Side-chain replacements in a minibinder against HrpB4

The binder covered a largely helical surface of HrpB4, a type III secretion protein from Burkholderiaceae. This surface was rich in leucine and alanine, interspersed with serines and a few charged residues. The 70-residue minibinder met it mainly through one helix, with a further contact from a strand. All structures and binding outcomes described here were computer predictions, not measurements.

Target sequence: MVSLSTISASESVAFGAVSSVASLAAFPFARTAAALAAWRRNAIEAARWAHPSSWAPALDVKPALMSASFDGLREALASTSAGSLAACSRALLRAADVATPEFDSWRALDPAVLDALPVDDGLRVLRLRALLTRRAEVRRLVDKRIRRRLAQWVGVPLERLSAASLHGTEHLSANATDLARLVASGQLPPLEEIDEERLACEGYTLIARDMHEAEQSAMPARATSPCSLLRLALPRDMPPWPAGSVRELDVNGTALLFARLPELLPEWAWLFG

Starting binder sequence: GLKVRIEKKKDYFKVTLEDEKGKEKIIYIRVTKIDGKLRFKILYADKDVTESELYYAKSELFVYYNTNYN

The predicted pose of the binder on its target:
């Protein structure tokens, strides 16, 4: 019990070891080819699905201006040919320094694999990561409309997350108390008030934190974004996490989620299993 | 609303914005490519062009340029 509750440091080390290219199982050739093809399908339409603020580097404008007039760009892209859309998407990716993955860079359990999901499914995984962190709050929600809305945003019944105690030791009351304190003080929005974009941002931030911890534990290396293509669907300026105490919040959650993705997203089990 | 017309000149693009009343605003933009990334330099803009209109002109030019020259 206690040893499982303290494995957060060992999970960070294990996650870092999982991120080490030399020690991880590479995808078989056929899976790699399918993942890269899926990555490319997402990439050639990025101009259509990218968050407005992700366009700032491509247009050489200040990020603060991006949301004010995005409707014109959206209209121009909606009326354009597939060839023009692909050309715009390549230019957008180039400006954002999003590179095509190397053929032999694909590894099991690497969050970079999320870039091979359809963008909507990738966003659902990010929201799942956030709801896993907030599972005590999810259990307390009695409003059926809010529960239905959250279930739609993550694409699975919330009851699947309620069984999160089956992912290891029961959630420590200290983590639940810390999270409740942050929500009560207004530092995090309650689930009743959060929107789906903010929820995806929370999930991304938790995954990125967990990758950063793993890199520092295993070996100094250049930090990379966990899923640089999918990242374009989120605001360029991420909402800040509350100070300090959340560093230890739910540190096992990314590894637990990825281990369960074949079960939670069976149509994508070939990518995660 | 704004209607957009783009004319390629030798070294730059002339972007004309026209409102519903037919009033026109002109912006000259040079497009260069550095390390594969496009750069949009404003050479001239009518004094009443807002930042939002400048952004809109760049957006329309971005789509036009990548459609016709990339």
């Amino acid at each position: 019990m206690v040893s499982l509750s303290t494995i957060s440091a060992s999970e960070s080390v294990a996650f870092g070891a999982v991120s080490s290219v030399a020690s991880l199982a590479a995808f078989p050739f056929a899976r790699t080819a399918a993942a890269l093809a899926a990555w490319r399908r997402n990439a050639i339409e990025a101009a259509r699905w990218a968050h407005p603020s992700s366009w700032a580097p491509a247009l050489d404008v200040k990020p603060a201006l991006m949301s004010a007039s995005f409707d014109g760009l959206r209209e121009a892209l909606a009326s354009t040919s597939a060839g023009s859309l692909a050309a715009c998407s390549r230019a957008l990716l180039r400006a954002a320094d999003v590179a095509t993955p190397e053929f032999d860079s694909w590894r099991a359990l690497d969050p970079a694999v999320l870039d091979a999901l359809p963008v909507d499914d990738g966003l659902r995984v990010l929201r799942l990561r956030a709801l896993l962190t907030r599972r005590a709050e999810v259990r307390r929600l009695v409003d059926k409309r809010i529960r239905r809305r959250l279930a739609q945003w993550v694409g699975v019944p919330l009851e699947r997350l309620s069984a999160a105690s089956l992912h290891g030791t029961e959630h420590l009351s200290a983590n639940a108390t810390d999270l409740a304190r942050l929500v009560a003080s207004g530092q995090l929005p309650p689930l009743e008030e959060i929107d789906e974009e903010r929820l995806a941002c929370e999930g991304y931030t938790l995954i990125a934190r967990d990758m950063h911890e793993a890199e520092q534990s295993a070996m100094p290396a250049r930090a990379t974004s966990p899923c640089s293509l999918l990242r374009l669907a989120l605001p360029r300026d991420m909402p800040p996490w509350p100070a300090g105490s959340v560093r230890e919040l739910d540190v096992n959650g990314t590894a637990l989620l990825f281990a369960r993705l074949p079960e939670l997203l069976p149509e994508w089990a070939w990518l995660f299993g | 609303g704004l209607k957009v017309r783009i004319e390629k000149k030798k070294d730059y693009f002339k972007v004309t914005l026209e409102d519903e009343k037919g009033k026109e605003k002109i912006i000259y933009i040079r497009v260069t490519k550095i390390d594969g990334k496009l750069r949009f330099k404003i050479l001239y803009a009518d004094k009443d062009v807002t930042e939002s209109e400048l952004y809109y002109a760049k957006s329309e030019l971005f789509v036009y340029y990548n459609t016709n020259y990339n």

Each step made one replacement in the incumbent, the best design up to that point, and only improvements were carried forward.

The first step was Lys37→His, in the binder's fourth strand, where the lysine lay against target Ala95 and formed a salt bridge with target Asp97. The replacement was predicted to weaken binding greatly. No reliable bound arrangement emerged, but histidine, being shorter and mostly uncharged, probably could not maintain the salt bridge.

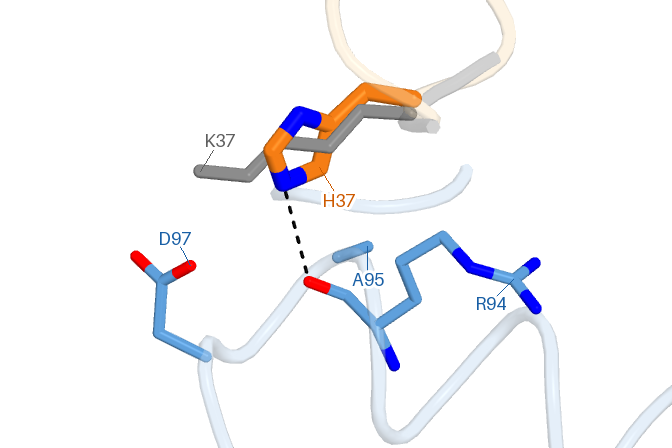
Binder Lys37→His, with the old side chain in gray, the new one in orange, and target Arg94, Ala95 and Asp97 in blue. These views use one predicted model apiece and draw its polar contacts as dashes; the discussion ignores those that don't recur across predictions.

Phe62→Val changed a binder helix residue that nestled among target Trp55, Ala58, Leu59, Cys88 and Ala91. The variant was modelled as a far worse binder than the incumbent. Its placement on the target was uncertain, though a small, branched valine would plausibly leave much of this hydrophobic pocket empty.

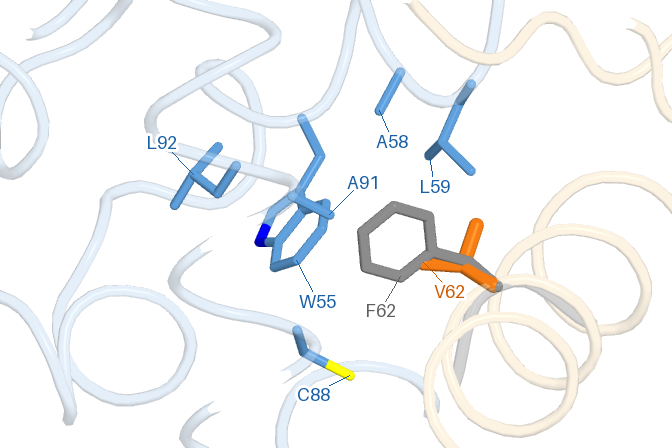
Binder Phe62→Val among target Trp55, Ala58, Leu59, Cys88, Ala91 and Leu92.

Thr67→Glu altered the end of the binder helix, where the threonine touched target Ser84 and hydrogen-bonded to it. Following this replacement, the target was expected to be bound far less well. The complex could not be modelled with confidence; a long, charged side chain may have been unsuited to a close polar contact.

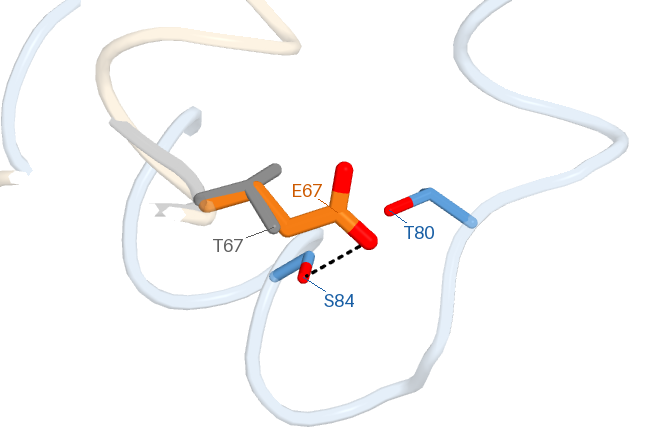
Binder Thr67→Glu beside target Thr80 and Ser84.

Glu60→His involved a binder helix residue with no consistent target contact. With histidine in place, predicted affinity rose, and the variant became the incumbent. His60 rested on target Ala76, as binder Val63 now did too, while binder Tyr55 and Tyr56 gained hydrogen bonds to the target's Ser69 backbone and Glu75, respectively. Removing a negative charge near Glu75 and covering a nonpolar spot may both have helped.

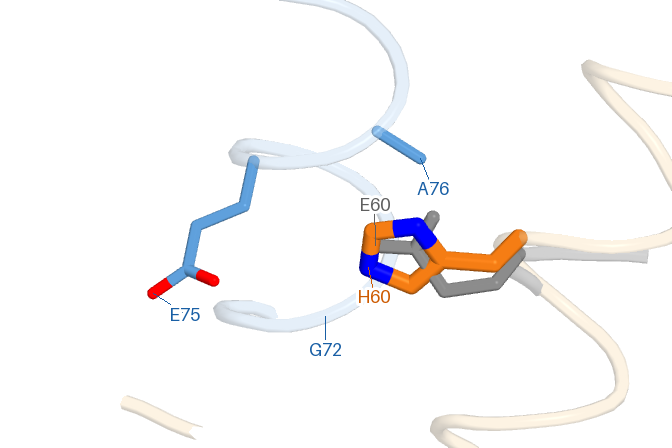
Binder Glu60→His near target Gly72, Glu75 and Ala76.

Lys58→His was made in the design carrying His60, where the binder's lysine contacted target Val61 and hydrogen-bonded to the backbone of target Asp60. The replacement left computed binding about the same, and the incumbent stayed. His58 instead touched target Leu59 and bonded to its backbone, while contacts shifted around binder Tyr55 and Ser59. One backbone interaction apparently stood in for another.

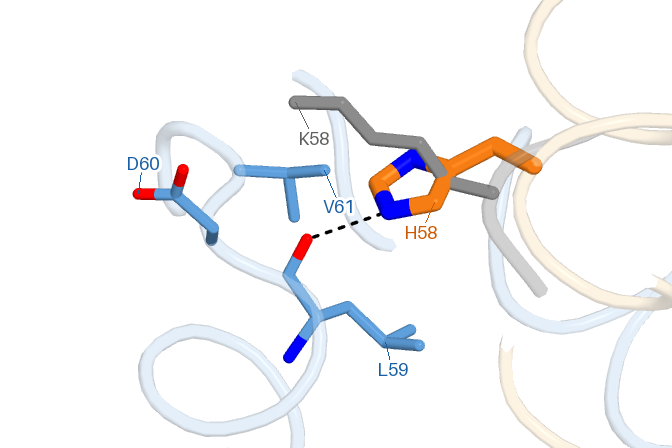
Binder Lys58→His alongside target Leu59, Asp60 and Val61.

Glu20→Asp shortened a binder loop residue that had no lasting contact with the target. The variant was predicted to be about as good a binder as the incumbent. Asp20 also stayed out of the interface, which probably explained the tolerance. Elsewhere, binder Tyr55 gained contact with target Val61 and lost its hydrogen bond to the target's Ser69 backbone, at no evident net cost.

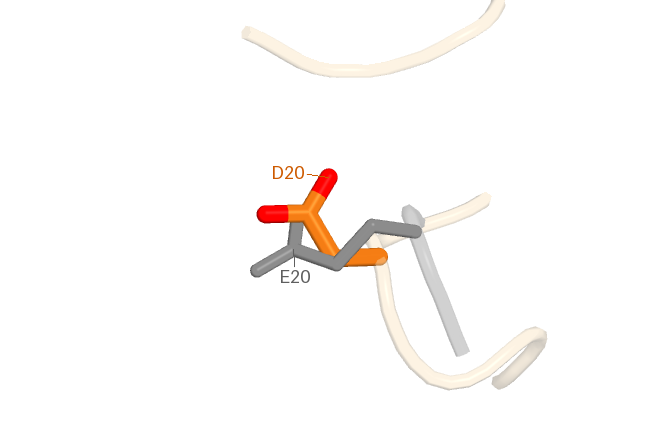
Binder Glu20→Asp, with no target residue near enough to be shown.

Ser52→Glu lengthened a binder helix residue that did not regularly engage the target. After this replacement, the target was expected to be bound about as well as before. The glutamate only grazed target Ser69, seemingly too lightly to matter, and was not retained.

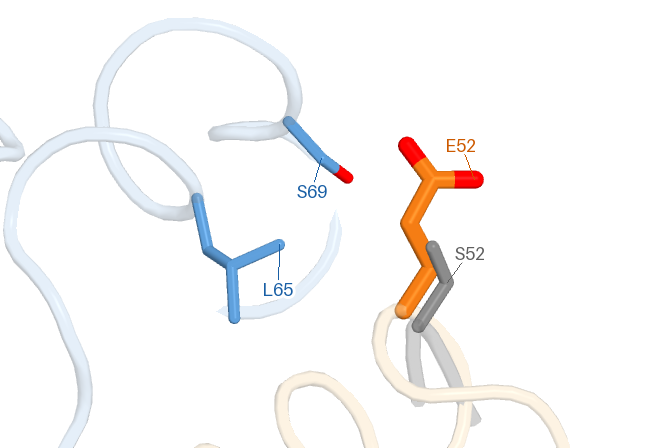
Binder Ser52→Glu near target Leu65 and Ser69.

Thr67→Val returned to the binder threonine that lay against target Ser84 and hydrogen-bonded to it. With valine there, computed affinity fell sharply. Valine, similar in shape but lacking a hydroxyl, kept the packing and lost the bond. Binder Tyr55 also lost its bond to target Ser69, but that had happened harmlessly in earlier steps. Together with the glutamate result, this suggested that position 67 needed a compact side chain with a hydroxyl.

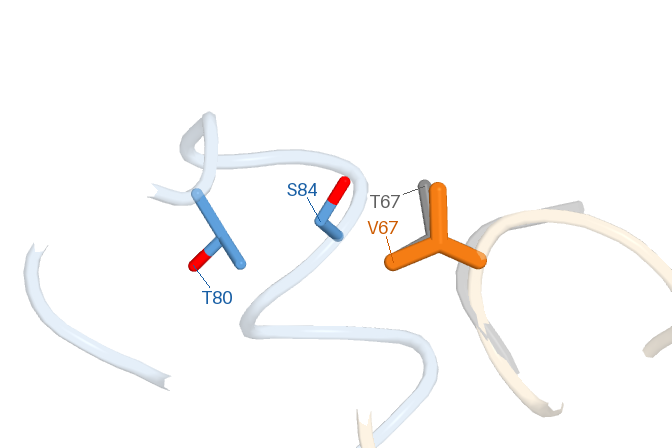
Binder Thr67→Val beside target Thr80 and Ser84.

Ile34→Asp placed a charge in the binder's third strand, where the isoleucine made no persistent target contact. The replacement left predicted binding essentially unchanged and was not kept. Aspartate likewise found no partner on the target, consistent with a position outside the interface.

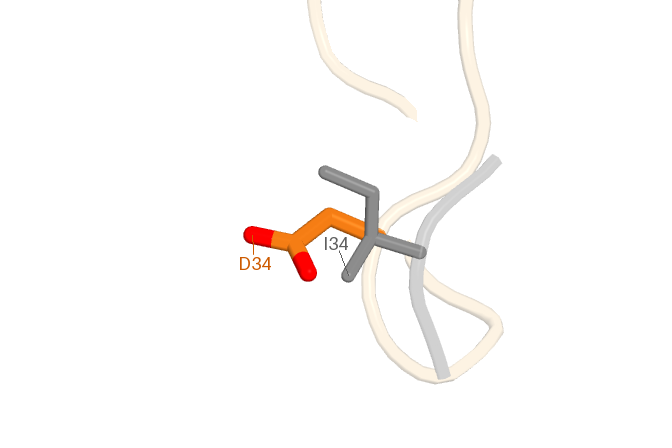
Binder Ile34→Asp, with no target residue within drawing distance.

Phe62→Val was then tested in the His60 background, where the binder's ring still sat among target Trp55, Ala58, Leu59, Cys88 and Ala91. The variant was modelled as a much poorer binder than the incumbent. It again lacked a dependable bound arrangement, suggesting that the gain at position 60 could not offset an underfilled pocket.

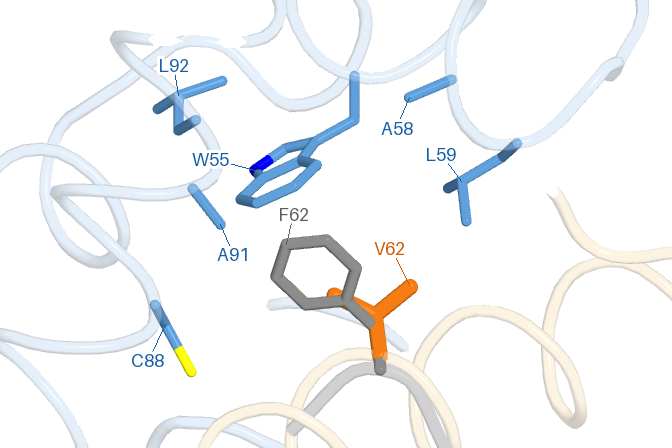
Binder Phe62→Val with target Trp55, Ala58, Leu59, Cys88, Ala91 and Leu92.

Lys37→Gln replaced the binder lysine that now contacted target Arg94 and Ala95 while pairing with target Asp97. Following the replacement, the target was predicted to be bound far more weakly. Glutamine reached only Ala95 and formed no salt bridge, and the variable bond from binder Tyr55 to target Ser69 also disappeared. Since histidine had fared badly too, the positive charge and reach of lysine were probably what mattered.

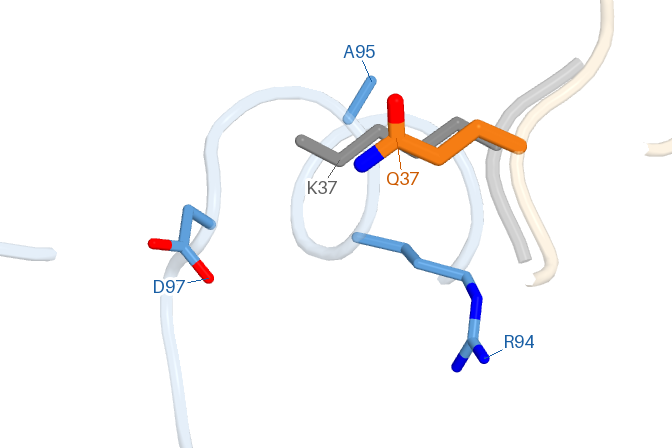
Binder Lys37→Gln near target Arg94, Ala95 and Asp97.

Tyr56→His changed a binder helix residue that lay over target Gly72 and Glu75 and hydrogen-bonded to the latter. With histidine introduced, modelled affinity held roughly steady, and the incumbent remained. The smaller ring kept only the Gly72 contact, implying that the bond to Glu75 contributed little.

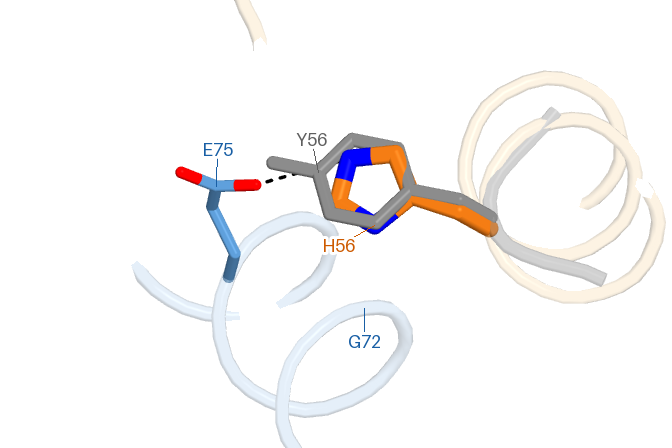
Binder Tyr56→His beside target Gly72 and Glu75.

His60→Met revisited the binder position that rested on target Ala76. The replacement strengthened predicted binding and was carried forward. Methionine reached target Leu73 as well as Ala76, and binder Lys58 gained contact with target Leu59. Meanwhile, binder Tyr56 lost its bond to target Glu75, and binder Val63 lost contact with target Ala76 and Leu77. The progression from glutamate through histidine to methionine suggested that this patch preferred a nonpolar side chain.

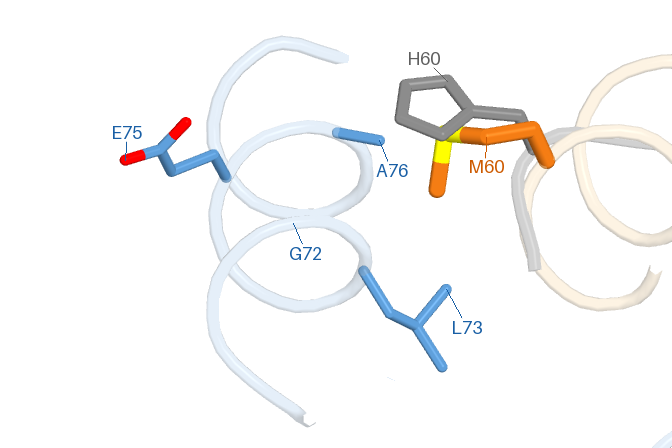
Binder His60→Met near target Gly72, Leu73, Glu75 and Ala76.

Tyr55→Val was made in the Met60 design, where the binder's tyrosine touched target Leu59, Leu65, Met66 and Ser69 and bonded to the Ser69 backbone. The variant was computed to be a better binder and became the incumbent. Valine gave up the hydrogen bond and the Leu59 contact, kept the others and added target Val61. A compact nonpolar group may have fitted more easily, although the contacts alone did not explain the gain.

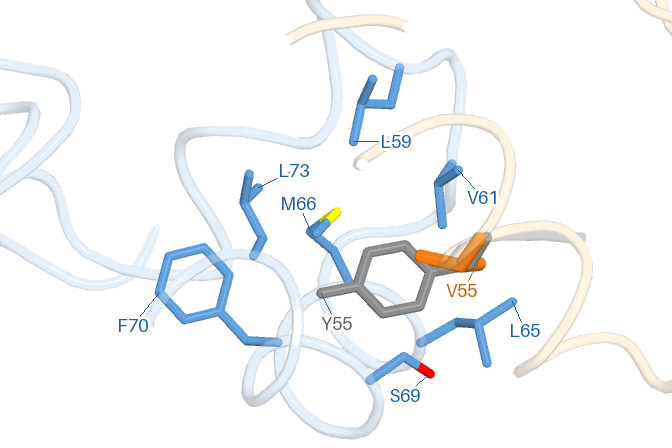
Binder Tyr55→Val among target Leu59, Val61, Leu65, Met66, Ser69, Phe70 and Leu73.

Asp35→Pro altered a binder loop residue that only brushed target Arg94. After this replacement, the target was expected to be bound less well than by the incumbent. Proline made no consistent contact, and nearby binder Lys37 lost target Arg94 and the salt bridge to target Asp97, bonding instead to the backbone of target Pro57. The rigid proline probably reshaped the loop and redirected the lysine.

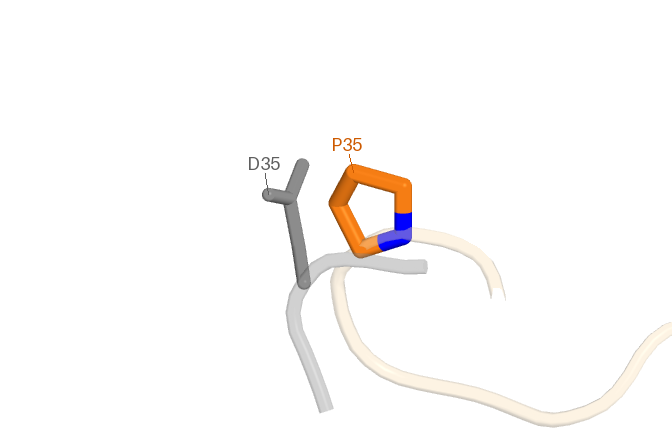
Binder Asp35→Pro, with no target residue close enough to appear.

The best design overall differed from the start by Tyr55→Val and Glu60→Met. It was predicted to bind far better than the starting design, and its interface was modelled with confidence.

Final binder sequence: GLKVRIEKKKDYFKVTLEDEKGKEKIIYIRVTKIDGKLRFKILYADKDVTESELVYAKSMLFVYYNTNYN

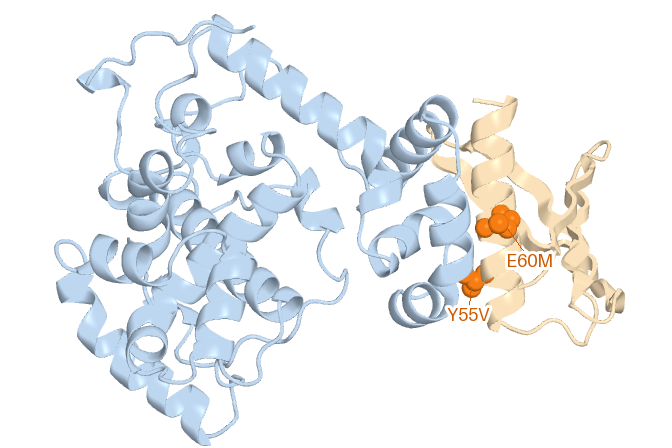
The final complex, with the target in pale blue, the binder in pale orange, and the side chains of binder Val55 and Met60 as orange spheres.

Overall, the predictions favored a hydrophobic helix face supported by specific polar contacts. On the binder, this meant a large aromatic residue at position 62 for the pocket around target Trp55, a flexible nonpolar one at 60 for target Leu73 and Ala76, and a compact nonpolar one at 55 for target Val61, Leu65 and Met66. They also favored a long, positive side chain at 37 to pair with target Asp97, and a small hydroxyl-bearing one at 67 to bond with target Ser84. Binder positions 20, 34, 52, 56 and 58 each tolerated the one alternative tried. The changes to avoid were shrinking Phe62, removing the charge of Lys37 or the hydroxyl of Thr67, returning glutamate to position 60, and placing proline at position 35.